# Side-chain swaps in a minibinder against a pyridoxamine 5'-phosphate oxidase family protein

The target, a pyridoxamine 5'-phosphate oxidase family protein from Paenibacillaceae, has the sequence: MGKFLTELNEELIKFIHNQHMFFTATAPSDNGRINLSPKGYDCLKIENNQSIIYMDYAGSGNETANHLKDNKKITLMWNSFDQKPLILRIYGYGEVFEKHTETYANLLQNHFPEIDPKSARQVFKIKIEAVQTSCGFGVPIMDYIGDRDTLMKWTKNKTSQGILDEYIEKHGTRLDEKFPLNK

The starting binder, 70 residues long, has the sequence: MSEREYRGYIVRPIPEFLGWVKVKLYDANDPNPYRLPEVVFVKLPTNEMPTLEEAMEVGRRALDELLARQ

A model of the two together, with the target as the first chain:
């Protein structure tokens, strides 16, 4: 069935490393919209059984970071698409390390040496509060065909033109500020 | 220099915490842009994260072992 743990173990770490994508879920402190974001590529590393670090590329919105600044709460989810079903959720508290800070630079240099620090947006460091597994019997089996190259090409283009940071700044406005909820 | 061609493969090592290296090995002669790599996970004798140079050497050895097992 499923388990509830207070930290990762070696088996779950191997499971995470074999996945090609994960999801993040966050919410604002007020009565705003919940955010769910898919994440791909090799952008997430497990520092230890209670700590995760992931590097965040630029996108058209920045809700995860905005919500972490409110309340730090984040859920990460993986699910198997192969013959061994599993759903893995990690509940935790995340801290945001913004581009152009000394801490950001040190984290990328030391922990993501394979990644160009000019092409990232920010780094999240997540303290694990709880780990939950469930059976995942309803998740279909799917073949992994490969990664899209679209984000990497887009990111490289913006970086080489020296306009990535401007893009990141302009696309940081909260969704609920751009499109307020009616009361 | 996060990847290098070696013995007909593109070797892409990814340093991980706890002394692991995730090695992706792509057939350099396969023109398919969605070709899947062989993925090898190697534990080093230390828990410190390896440098890119150390991880690349791990990657080359992983390919050597893969090819020797044919």
């Amino acid at each position: 069935m499923g388990k509830f743990l207070t930290e990762l173990n070696e088996e779950l770490i191997k499971f995470i490393h074999n996945q090609h994508m994960f999801f993040t879920a966050t919410a604002p402190s007020d009565n705003g919209r919940i955010n769910l974001s898919p994440k791909g590529y090799d952008c997430l590393k497990i520092e230890n059984n209670q700590s995760i670090i992931y590097m965040d590329y630029a996108g058209s919105g920045n809700e995860t970071a905005n919500h972490l600044k409110d309340n730090k709460k984040i859920t990460l989810m993986w699910n198997s698409f192969d013959q061994k079903p599993l759903i893995l959720r990690i509940y935790g508290y995340g801290e945001v390390f913004e581009k152009h800070t000394e801490t950001y630079a040190n984290l990328l240099q030391n922990h993501f040496p394979e990644i160009d620090p000019k092409s990232a947006r920010q780094v999240f460091k997540i303290k694990i509060e709880a780990v939950q597994t469930s059976c995942g019997f309803g998740v279909p089996i799917m073949d992994y065909i490969g990664d899209r190259d679209t984000l990497m090409k887009w990111t490289k283009n913006k970086t080489s033109q020296g306009i990535l940071d401007e893009y990141i700044e302009k696309h940081g406005t909260r969704l609920d500020e751009k499109f307020p909820l009616n009361k | 220099m996060s990847e290098r061609e070696y013995r007909g493969y593109i070797v892409r090592p990814i340093p991980e915490f706890l002394g692991w290296v995730k090695v992706k090995l792509y057939d350099a002669n396969d023109p398919n842009p969605y070709r899947l790599p062989e993925v090898v996970f190697v534990k080093l004798p230390t828990n410190e994260m390896p440098t890119l140079e150390e991880a690349m050497e791990v990657g080359r050895r992983a390919l050597d072992e893969l090819l020797a097992r044919q």

The site spans the target's helix around H17, the loop residue D42, the strand from L44 to N48, a patch from H111 to E114, and a loop carrying Y144 and I145. All structures and binding effects described here are computed, and none is measured. Swap positions always refer to the binder.

## 1. Positions 36 and 41

With L to M at position 36 and F to M at position 41, the binder ends up with about the same predicted affinity. Loop residue 36 keeps target Y144 and adds contact with I145, including a backbone hydrogen bond. On strand 4, methionine rests against target H17 as phenylalanine does. The added contacts bring no evident benefit, and the starting design remains the running best.

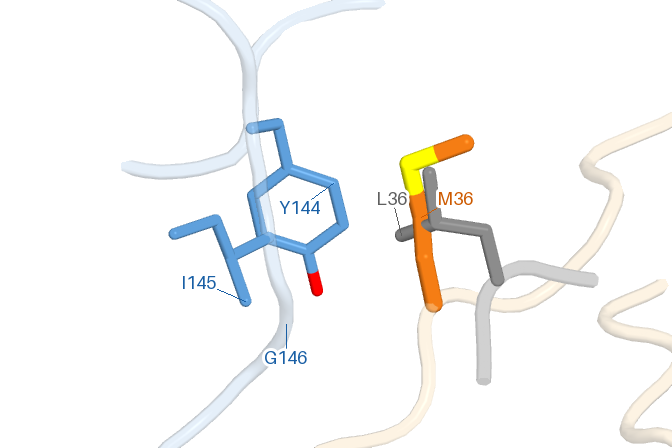
L to M at position 36, with the old side chain gray, the new one orange, and target Y144, I145 and G146 blue. Dashes in these pictures mark polar contacts in a single prediction; the text counts only contacts that most of the models share.

## 2. Positions 2 and 36

The variant with S to F at position 2 and L to R at position 36 is a stronger predicted binder than the running best. F2 only grazes target E114, while R36 trades target Y144 for packing and a backbone hydrogen bond with I145. Binder P37 takes over target Y144, and binder K24 gains a salt bridge to target D147. This broader hold on the target loop may explain the gain. Both swaps are carried forward.

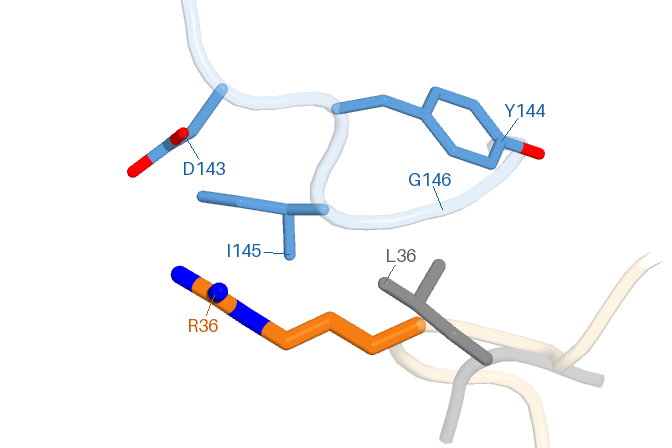
L to R at position 36, beside target Y144 and I145.

## 3. Positions 16 and 35

After E to H at position 16 and R to M at position 35, modelled affinity is far higher than that of the running best. On strand 2, histidine settles against target K45, which glutamate only brushes. M35 keeps target I145, and binder I14 and P15 gain target E114 and P113, respectively. A closer fit along the strand may matter more than a negative charge near lysine, though neither swap is tested alone. Both are kept.

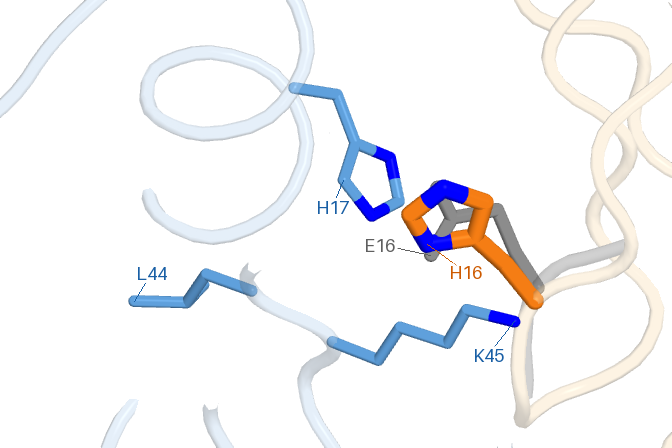
E to H at position 16, beside target H17, L44 and K45.

## 4. Positions 14 and 52

As for I to M at position 14 and L to D at position 52, the binder is predicted to bind far worse. In the running best, I14 lies against target D42 and E114, and the helix residue L52 against target P113 and E114. The variant cannot be placed reliably, so repulsion between aspartate and target E114 is only a plausible cause. Neither swap is kept.

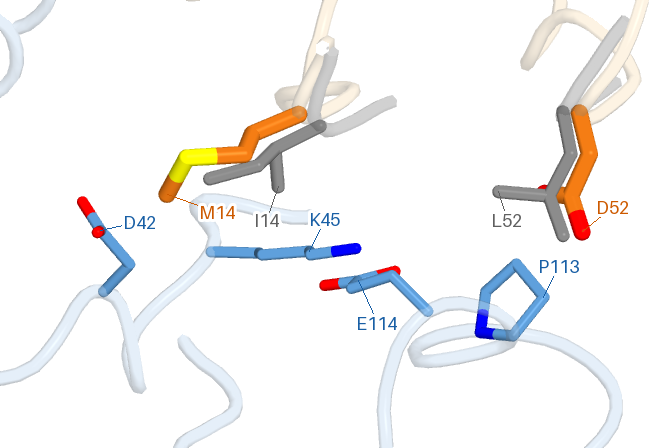
I to M at position 14 and L to D at position 52, laid onto the earlier pose near target D42, P113 and E114.

## 5. Positions 17 and 41

Swapping F to P at position 17 and F to L at position 41 gives a stronger predicted binder. Proline retains target K45, I46 and E47 but gives up I53 and H111, while leucine adds target K14 to H17. Binder W20 gains target E10 and I13, although binder I14 and P15 lose their recently added contacts. The smaller side chains may let the sheet sit closer to the target helix. Both join the running best.

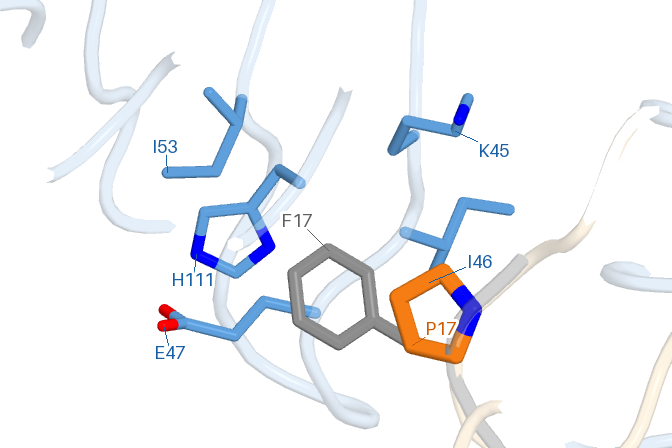
F to P at position 17, with target K45, I46, E47, I53 and H111.

## 6. Positions 33 and 35

With P to R at position 33 and M to R at position 35, computed affinity is about the same. Loop position 33, previously without a steady partner, hydrogen-bonds to target T150, while position 35 loosens against target I145. The effects may cancel, or both may be small. The running best stands.

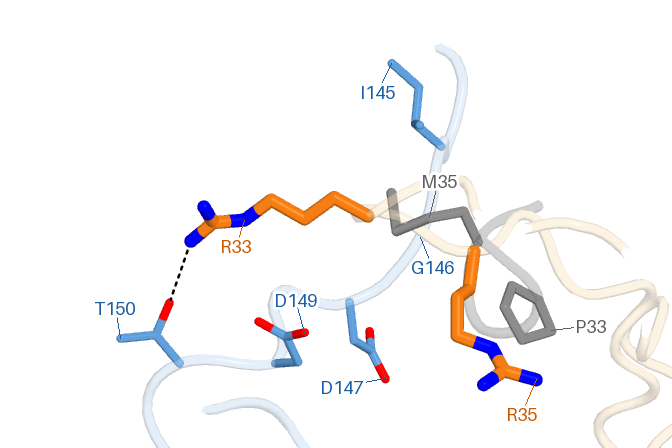
P to R at position 33 and M to R at position 35, near target I145, G146 and T150.

## 7. Positions 18 and 36

Given L to Y at position 18 and R to A at position 36, the binder ends up with far weaker predicted binding. In its loop, L18 skims several target residues, whereas tyrosine leans on target N48. Alanine keeps the backbone bond to target I145 but loses the packing. Binder P17 also loses target I46 and E47, and binder W20 loses target E10. New contacts with target E114 apparently cannot compensate, and both swaps are dropped.

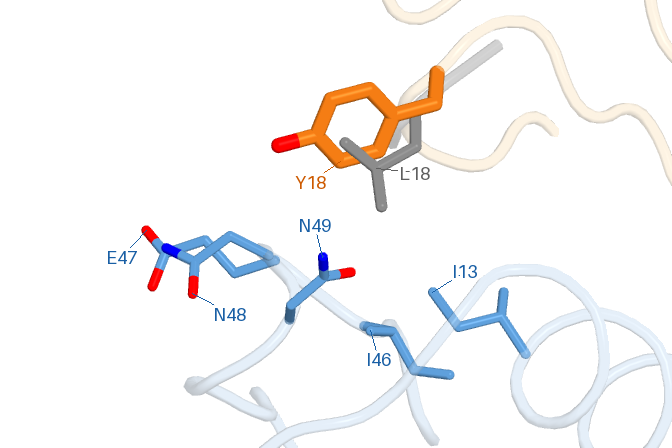
L to Y at position 18, near target I13, E47 and N48.

## 8. Positions 18 and 41

As a variant of the running best, L to Y at position 18 with L to V at position 41 is a far weaker predicted binder. Tyrosine again meets target N48, and valine keeps target H17 but exchanges K14 for N18. Two large losses sharing Y18 suggest that its ring fits poorly, although each companion swap could contribute. The pair is set aside.

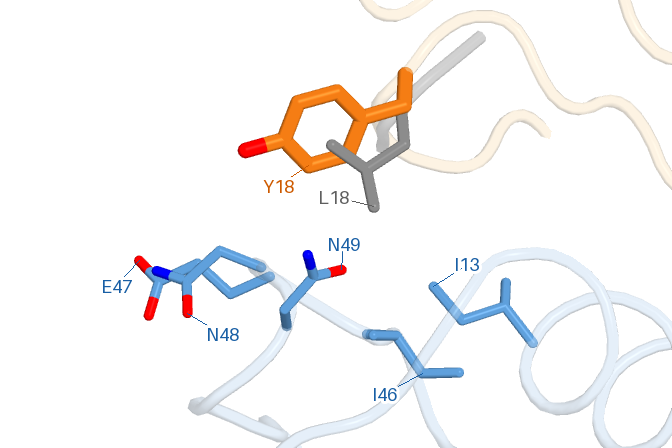
L to Y at position 18, with target I13 and I46 to N49.

## 9. Positions 1 and 15

Following M to S at position 1 and P to L at position 15, expected affinity is lower. Either terminal residue hardly reaches target E114, and position 15 keeps its backbone hydrogen bond to target K45. The contacts do not explain the loss, though proline's rigidity may help hold the strand in shape. Neither swap is retained.

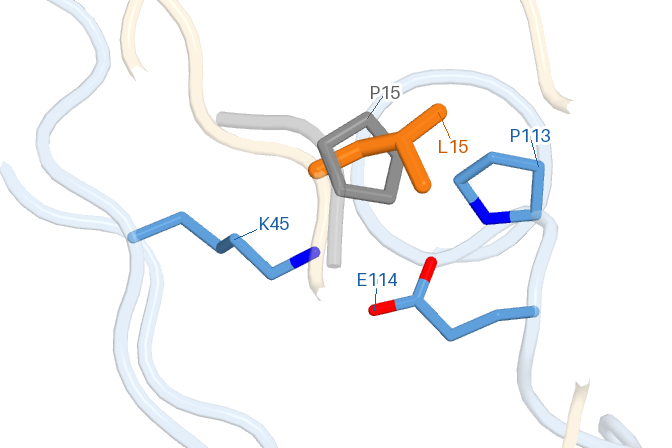
P to L at position 15, near target K45, P113 and E114.

## 10. Positions 2 and 16

As for F to Y at position 2 and H to N at position 16, the binder is predicted to bind about as well as before. Tyrosine preserves the contact with target E114, and asparagine those with target H17 and K45. Position 16 therefore seems to accept a compact polar side chain without a ring. The running best is unchanged.

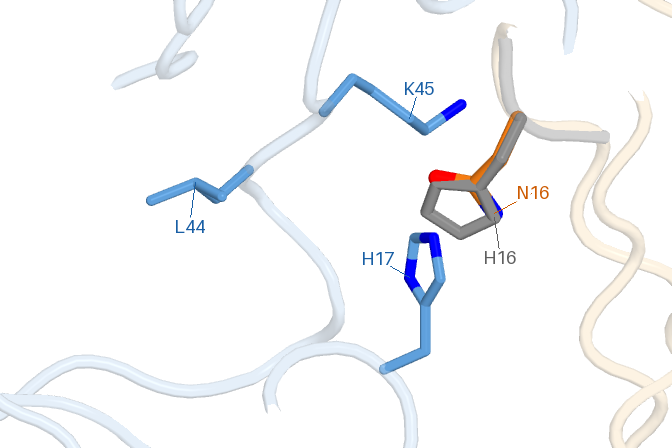
H to N at position 16, beside target H17, L44 and K45.

## 11. Positions 2 and 41

Combining F to W at position 2 with L to R at position 41 makes a far weaker predicted binder. Beforehand, F2 touches target E114, and L41 covers target K14 and H17; afterwards, no dependable binding arrangement emerges. Arginine may be repelled by target K14, or tryptophan may be too bulky. Both are discarded.

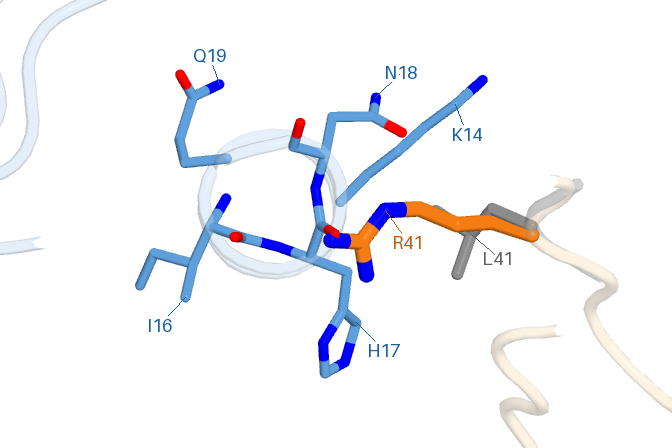
L to R at position 41, laid onto the earlier pose near target K14, H17 and N18.

## 12. Positions 18 and 37

With L to V at position 18 and P to A at position 37, modelled affinity is lower. Valine retains only a faint contact with target E47. Position 37 leaves target Y144 and takes over the backbone bond to I145, while binder M35 and R36 lose their hold on that residue. Proline may keep this loop in register. Neither swap is carried forward.

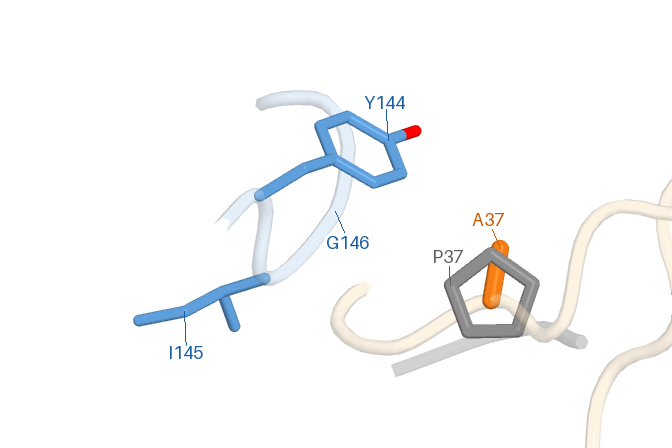
P to A at position 37, beside target Y144, I145 and G146.

## 13. Positions 22 and 37

After K to Y at position 22 and P to N at position 37, the binder ends up with far poorer predicted binding. On strand 3, K22 forms a salt bridge with target D42 and hydrogen-bonds to the target backbone at H17 and Q19. Uncharged tyrosine replaces this network with a bond to target H20. N37 bonds to target Y144 and I145, but binder M35 loses its packing and R36 its backbone bond. The new bonds seem a poor exchange, and the running best stays.

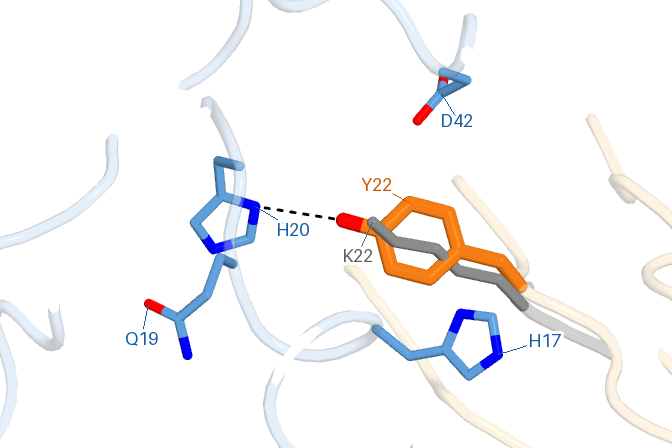
K to Y at position 22, with target H17, Q19, H20 and D42.

## 14. Positions 15 and 20

The variant carrying P to R at position 15 and W to Q at position 20 is a far weaker predicted binder. In the running best, P15 bonds to target K45, and W20 on strand 3 spreads across target E10, I13, K14 and H17. The variant's placement is uncertain. Glutamine probably cannot replace so broad a ring, and losing proline may add to the cost. Both swaps are dropped.

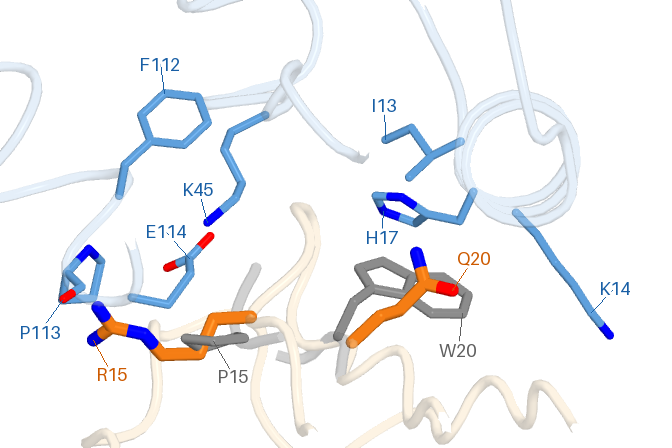
P to R at position 15 and W to Q at position 20, laid onto the earlier pose near target I13, H17 and K45.

## 15. Positions 16 and 36

With H to W at position 16 and R to V at position 36, computed affinity is far lower. Tryptophan contacts target H17 and K45 as histidine does, while valine still touches target I145 but loses the backbone bond. Branching close to the backbone may distort the loop, though crowding by tryptophan is also possible. Neither swap is kept.

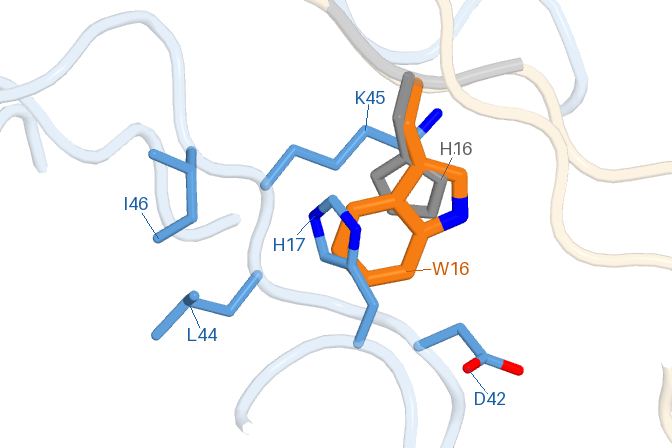
H to W at position 16, near target H17, D42 and K45.

## What the target asks of a binder

The best design overall is variant 5, predicted to bind far better than the start, with a confidently modelled interface. Its swaps leave F2, H16, P17, M35, R36 and L41 in the sequence: MFEREYRGYIVRPIPHPLGWVKVKLYDANDPNPYMRPEVVLVKLPTNEMPTLEEAMEVGRRALDELLARQ

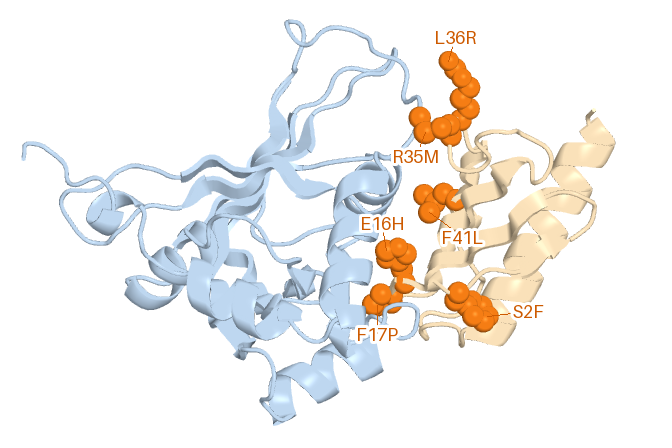
The final complex, with the target pale blue, the binder pale orange, and side chains that differ from the start as orange spheres.

Because the swaps come in pairs, preferences at single positions remain inferences. Against the target helix, the predictions favor a broad aromatic residue at binder position 20 and leucine at 41. Along the target strand, they favor prolines at 15 and 17 flanking a compact polar residue at 16. Binder lysines 22 and 24 complement target D42, with the latter also reaching D147. At target Y144 and I145, the preferred binder loop has proline at 37 and a long side chain, arginine, at 36, where packing accompanies a backbone bond. Nonpolar residues at binder positions 2, 14, 49 and 52 cover target D42 and the patch from H111 to E114.

The predictions argue against tyrosine at 18, replacing the prolines at 15 or 37, and giving up binder W20 or K22. They also disfavor designs with a short side chain at 36, an acid beside target E114, or arginine beside target K14.